Side-chain swaps in a nanobody against a Salibacterium phage tail-collar fibre protein

The target is a phage tail-collar fibre protein from Salibacterium, or possibly one domain of it.

Target sequence: MAVKKAVTITRRTKSAEASAGVDTLTAIAQVGWGDGGHDSSTGDVNDPDPDGTQAAGEFLVKDIENVTVNGTNAVIEVVLSADEGNGRNISSVALYDEDADPVVFVNFSPKGKDSDTIIEIDLTEEH

Starting nanobody, numbered sequentially along the chain: QVQLVESGGGLVQPGGSLRLSCAASGIDFEIKAMGWYRQAPGKQRELVARSNSSGRTGYADSVKGRFTISRDNDKSTVYLQMNSLKPEDTAVYYCNIWYKYPDDPRLRISWGQGTQVTVSS

All structures and outcomes described here are computed predictions, and none is a measurement.

1. The first round makes the swaps R50K and G58S in CDR2 and L107N in CDR3. In the starting design, which serves as the reference, binder R50 forms a salt bridge with target E58, hydrogen-bonds to Y96 and lies against Q54. The backbone of binder G58 bonds to target T53, and binder L107 rests on target E98 and A100. The combination is predicted to impair binding and is dropped. No reliable pose emerges, and the loss cannot be assigned to any one swap.

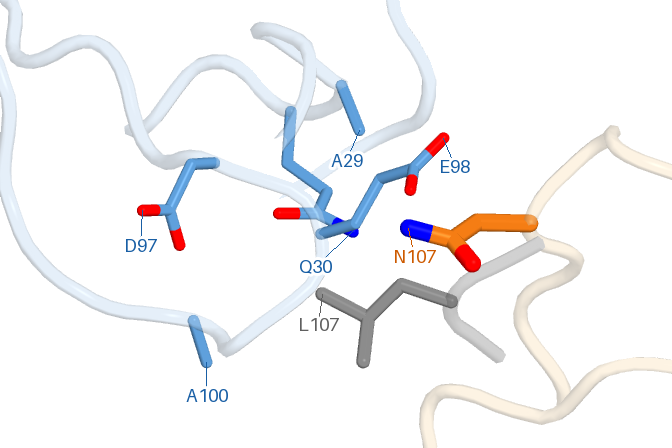
L107N near target A29, Q30, D97, E98 and A100, with the old side chain gray, the new one orange and target residues blue. In every panel, a dashed line is a polar contact in that particular model; the text follows the consensus of the predictions, so the two can differ.

2. K32G, T57E and I109H alter CDR1, CDR2 and CDR3, respectively. Binder K32 forms a salt bridge with target D99, binder T57 grazes target T53, and binder I109 sits against target Q30 and V61. Binding is predicted to be severely impaired, so the reference stands. The variant cannot be placed with confidence, but losing a positive charge and adding a negative one probably suits this acidic surface poorly.

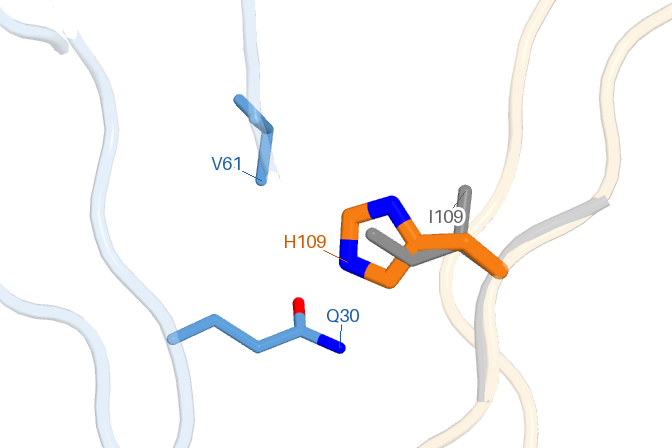
I109H beside target Q30 and V61, with the variant laid onto the reference pose.

3. P105I replaces a CDR3 proline that only brushes target E98. This swap is predicted to impair binding and is not kept. There is no dependable pose, and so faint a contact hardly explains the result. Proline restricts the backbone and may help hold the loop in shape.

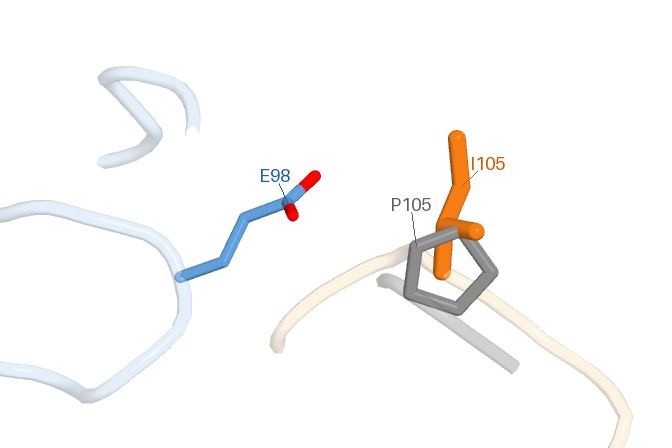
P105I beside target E98.

4. L107R puts a long, positive side chain in place of the CDR3 leucine lying on target E98 and A100. It is predicted to impair binding greatly, and the reference is unchanged. The model finds no convincing placement, which suggests that nearby acidic residues are not enough to make arginine fit.

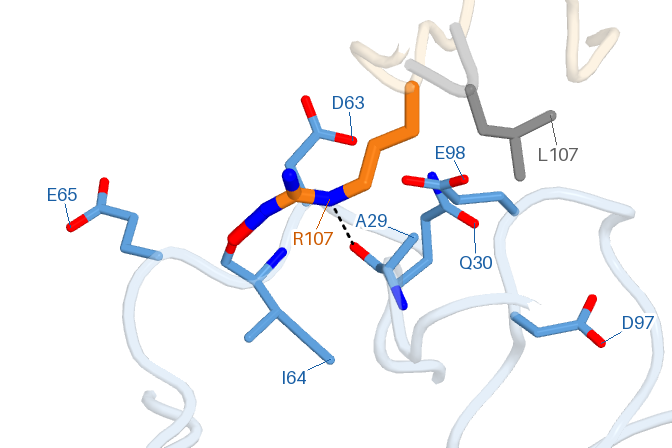
L107R among target A29, Q30, D63, I64, E65, D97 and E98.

5. L107R now comes with R50K and T57A in CDR2. In the reference, binder L107 meets target E98 and A100, binder R50 engages target Q54, E58 and Y96, and binder T57 skims target T53. Together the swaps are predicted to improve binding greatly, and the variant becomes the reference. K50 keeps the partners of R50, while the A57 backbone hydrogen-bonds to target T53. Binder R107 forms salt bridges with target D63 and E98, lies against A29 and bonds to the I64 backbone. The pose shifts, with framework Y37 exchanging its bond to target E58 for contacts with target L60 and V61. Given round 4, the smaller side chain at 50, at 57 or at both may allow a pose that accommodates R107.

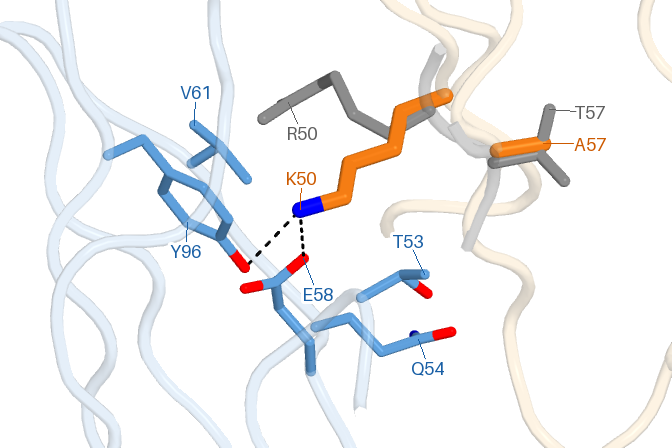
R50K and T57A near target T53, Q54, E58, V61 and Y96, with the old binder laid onto the new pose.

6. G58I and Y59Q in CDR2 accompany R107Q in CDR3. Binder G58 lightly touches target T53 and Q54, the Y59 backbone bonds to target Q54, and R107 pairs with target D63 and E98. The set is predicted to impair binding sharply and is discarded. Without a trustworthy pose the cause is uncertain, but glutamine cannot form salt bridges, and isoleucine may crowd the space beside target T53.

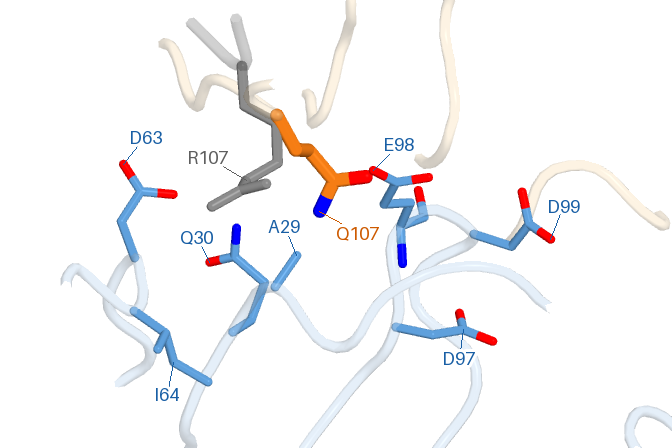
R107Q among target A29, Q30, D63, I64, D97, E98 and D99.

7. This round combines M34A in CDR1 with S54R and R56I in CDR2. Binder M34 and S54 have no lasting target contact, whereas R56 pairs with target D101, bonds to T10 and lies against T53 and P102. The variant is predicted to improve binding and takes over as the reference. Binder R54 now supplies the salt bridge to target D101, I56 still covers target T53, and A34 makes no steady contact. Dividing charge pairing and packing between separate residues may help, although no swap is tested alone.

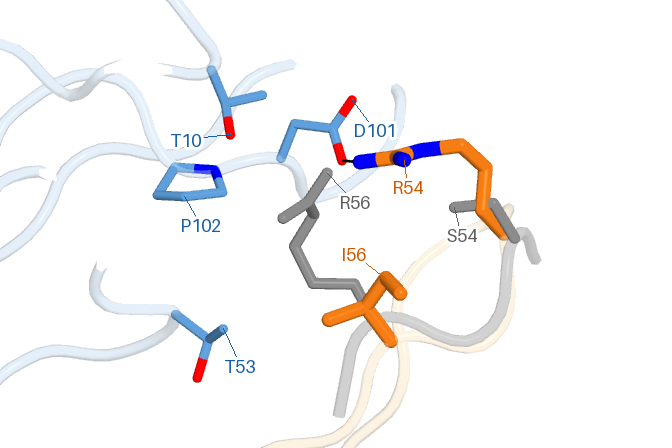
R56I and S54R near target T10, T53, D101 and P102.

8. I109T changes a CDR3 isoleucine that no longer has a steady partner on the target. Binding is predicted to improve, and the swap joins the reference. T109 only just reaches target D63. Elsewhere, binder N52 gains a hydrogen bond to the target A100 backbone, binder R54 settles against target D101 while nearing the like-charged K14, and binder S53 loses its contacts with target D99. A small polar residue may suit this acidic edge, but its direct contact explains little.

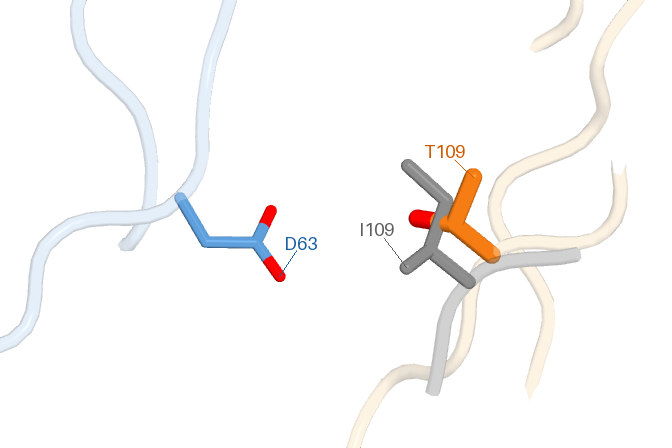
I109T beside target D63.

9. G58T adds a branched side chain where the CDR2 glycine grazes target T53 and Q54. On its own, this swap is predicted to impair binding severely, so glycine stays. No reliable pose is found. The likely reason is a lack of room, or a backbone conformation that glycine adopts more easily.

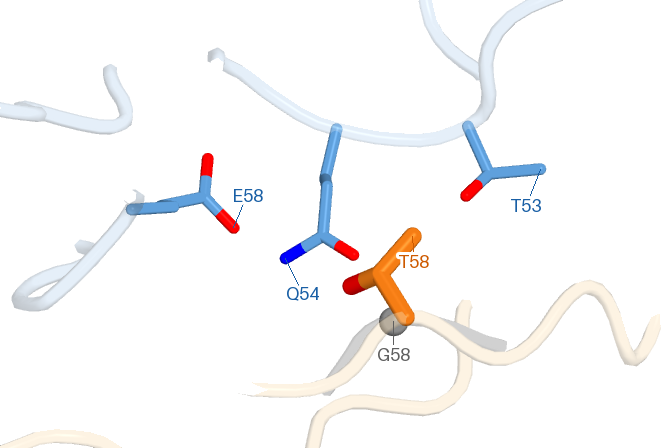
G58T near target T53, Q54 and E58, with the variant laid onto the reference pose.

10. K50R and R107L restore starting residues, alongside N52D in CDR2. Binder K50 bonds to target E58 and Y96, N52 to target A100 and D101, and R107 to the target E98 backbone. The changes are predicted to impair binding greatly, and none is kept. The pose shifts and regains some of the starting framework contacts. R50 touches target T53, Q54, Y96 and A100 but lacks the E58 salt bridge, while L107 rests on target Q30 and A100. Binder D52 sits near the equally negative target D101, so repulsion may compound the lost pairing.

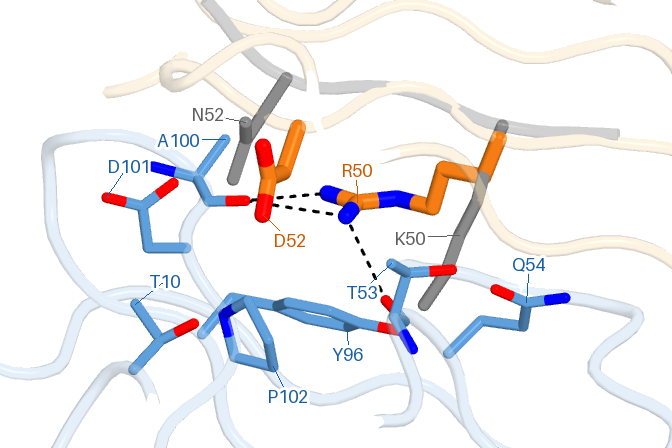
K50R and N52D near target T10, T53, Q54, Y96, A100, D101 and P102, with the old binder laid onto the new pose.

11. K50Y and Y59Q in CDR2 come with W98K in CDR3. Binder K50 engages target E58 and Y96, and the Y59 backbone holds target Q54. Binder W98 spreads over target A29, Q30, E98 and A100 and hydrogen-bonds to D63. Predicted binding is heavily impaired, leaving the reference in place. The variant has no clear pose, but losing either the broad tryptophan ring or the charge at 50 could be costly.

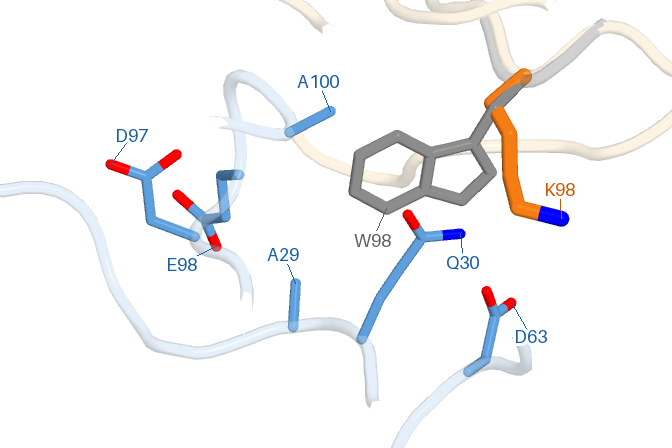
W98K among target A29, Q30, D63, D97, E98 and A100, with the variant laid onto the reference pose.

12. Y59L replaces the CDR2 tyrosine whose backbone bonds to target Q54. Binding is predicted to stay about the same, and the reference keeps tyrosine. L59 makes the same backbone bond, which suggests that the aromatic ring adds little here.

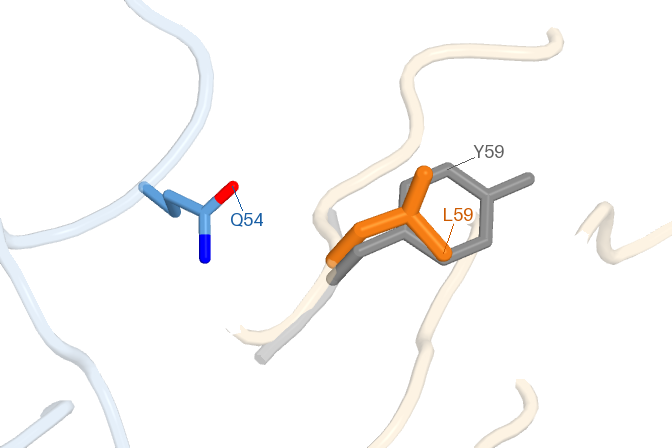
Y59L beside target Q54.

13. R107H alters the CDR3 arginine, which in the current reference lies against target E98 and bonds to its backbone. The swap leaves predicted binding essentially unchanged and is not adopted. Histidine reproduces these contacts. The salt bridges R107 made in round 5 are already absent from the reference, so hydrogen bonding and packing may now matter more than charge.

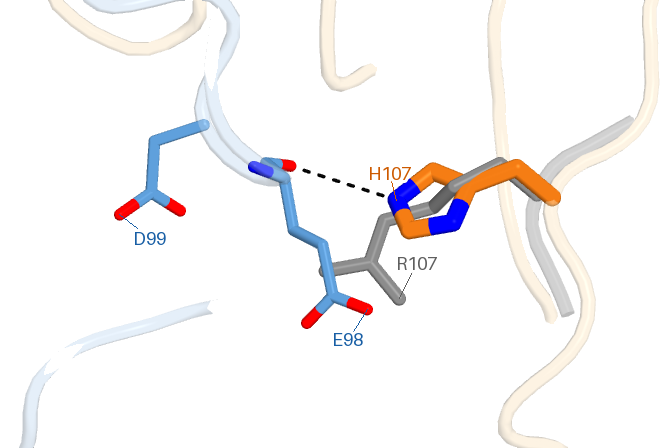
R107H beside target E98 and D99.

14. A33P in CDR1 is combined with I56M and A57K in CDR2. Binder A33 brushes target A100, while I56 and the A57 backbone both contact target T53. This variant is predicted to impair binding greatly and is set aside. P33 lies against target D99 and A100, M56 reaches target T53 and P102, and K57 keeps the backbone bond. However, binder K32 loses its salt bridge to target D99, W98 its packing against target A100, and R107 its bond to target E98. These indirect losses may outweigh the gains.

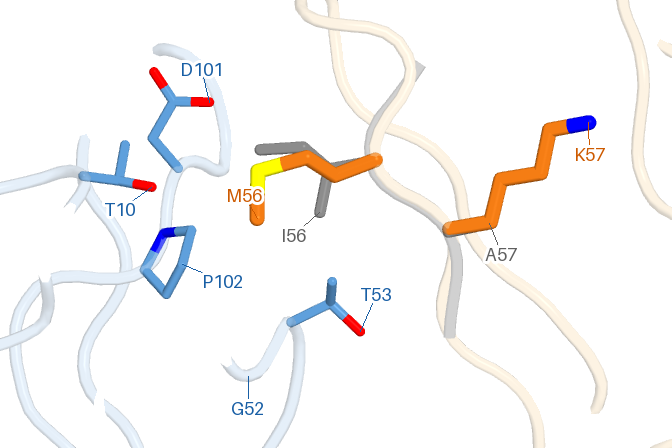
I56M and A57K near target T10, G52, T53, D101 and P102.

15. I56V, G58L and Y59D all fall in the CDR2 stretch that runs along target T53 and Q54. Binder I56 rests on the former, G58 skims both, and the Y59 backbone bonds to the latter. Binding is predicted to be strongly impaired, and the reference holds. No credible pose results, as with every other replacement of G58. That makes leucine a plausible cause, although the other swaps may contribute.

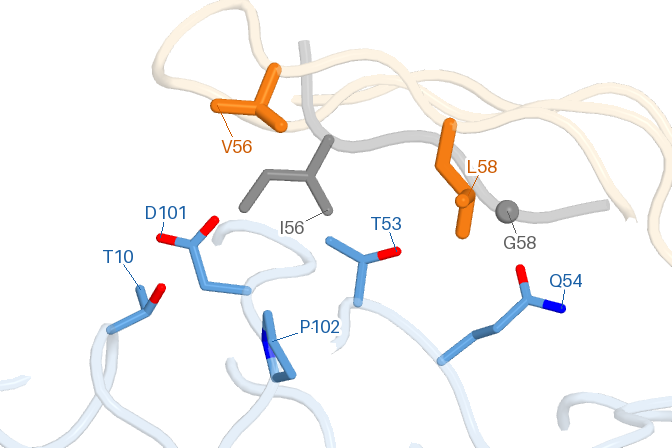
I56V and G58L near target T10, T53, Q54, D101 and P102.

16. R54E reverses the charge of a CDR2 residue that pairs with target D101 but also lies near the positive target K14. The reversal is predicted to impair binding, so arginine remains. E54 finds no steady partner, and binder N52, I56 and W98 each lose an interaction, despite gains at binder S53 and K100. Attraction to target D101 appears to count for more than repulsion from K14.

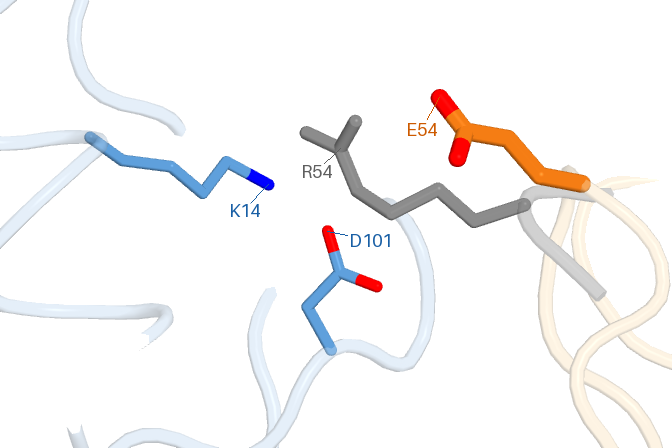
R54E near target K14 and D101.

The best design overall is the reference set in round 8, carrying M34A, R50K, S54R, R56I, T57A, L107R and I109T. It is predicted to bind far better than the starting nanobody, and its interface is modelled with confidence.

Final sequence: QVQLVESGGGLVQPGGSLRLSCAASGIDFEIKAAGWYRQAPGKQRELVAKSNSRGIAGYADSVKGRFTISRDNDKSTVYLQMNSLKPEDTAVYYCNIWYKYPDDPRRRTSWGQGTQVTVSS

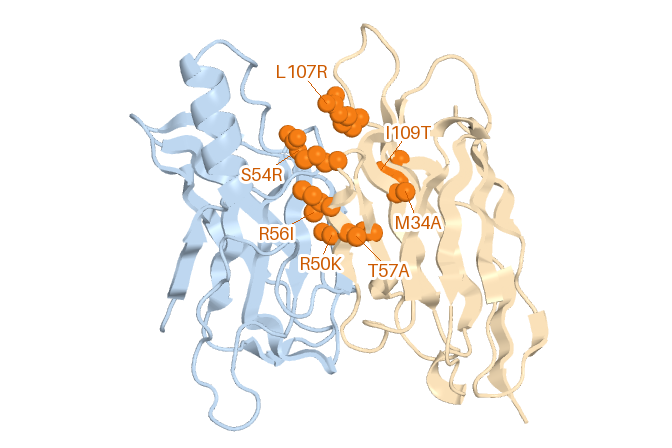
The final complex, with the target pale blue, the binder pale orange and the side chains that differ from the start as orange spheres.

The predictions favor a binder that meets this acidic surface with well-placed positive charges: K32 at target D99, K50 at target E58 and R54 at target D101. In CDR2, they also favor a neutral hydrogen-bonding residue at 52, isoleucine at 56, a small residue at 57 and glycine at 58, with the backbone at 57 and 59 bonding to target T53 and Q54. Position 59 accepts tyrosine or leucine. In CDR3, the preferred pattern is a broad aromatic ring at 98, arginine or histidine at 107, and threonine over isoleucine at 109. Framework Y37, Q44, E46 and L47 also carry the modelled interface, although no round varies them.

The predictions weigh most directly against a side chain at binder position 58, an acid at 54, replacement of P105 with isoleucine, and arginine at 107 without the accompanying CDR2 swaps. On the weaker evidence of combined swaps, they also disfavor acids at 52, 57 and 59, the loss of K32 or W98, and proline at 33 together with longer side chains at 56 and 57.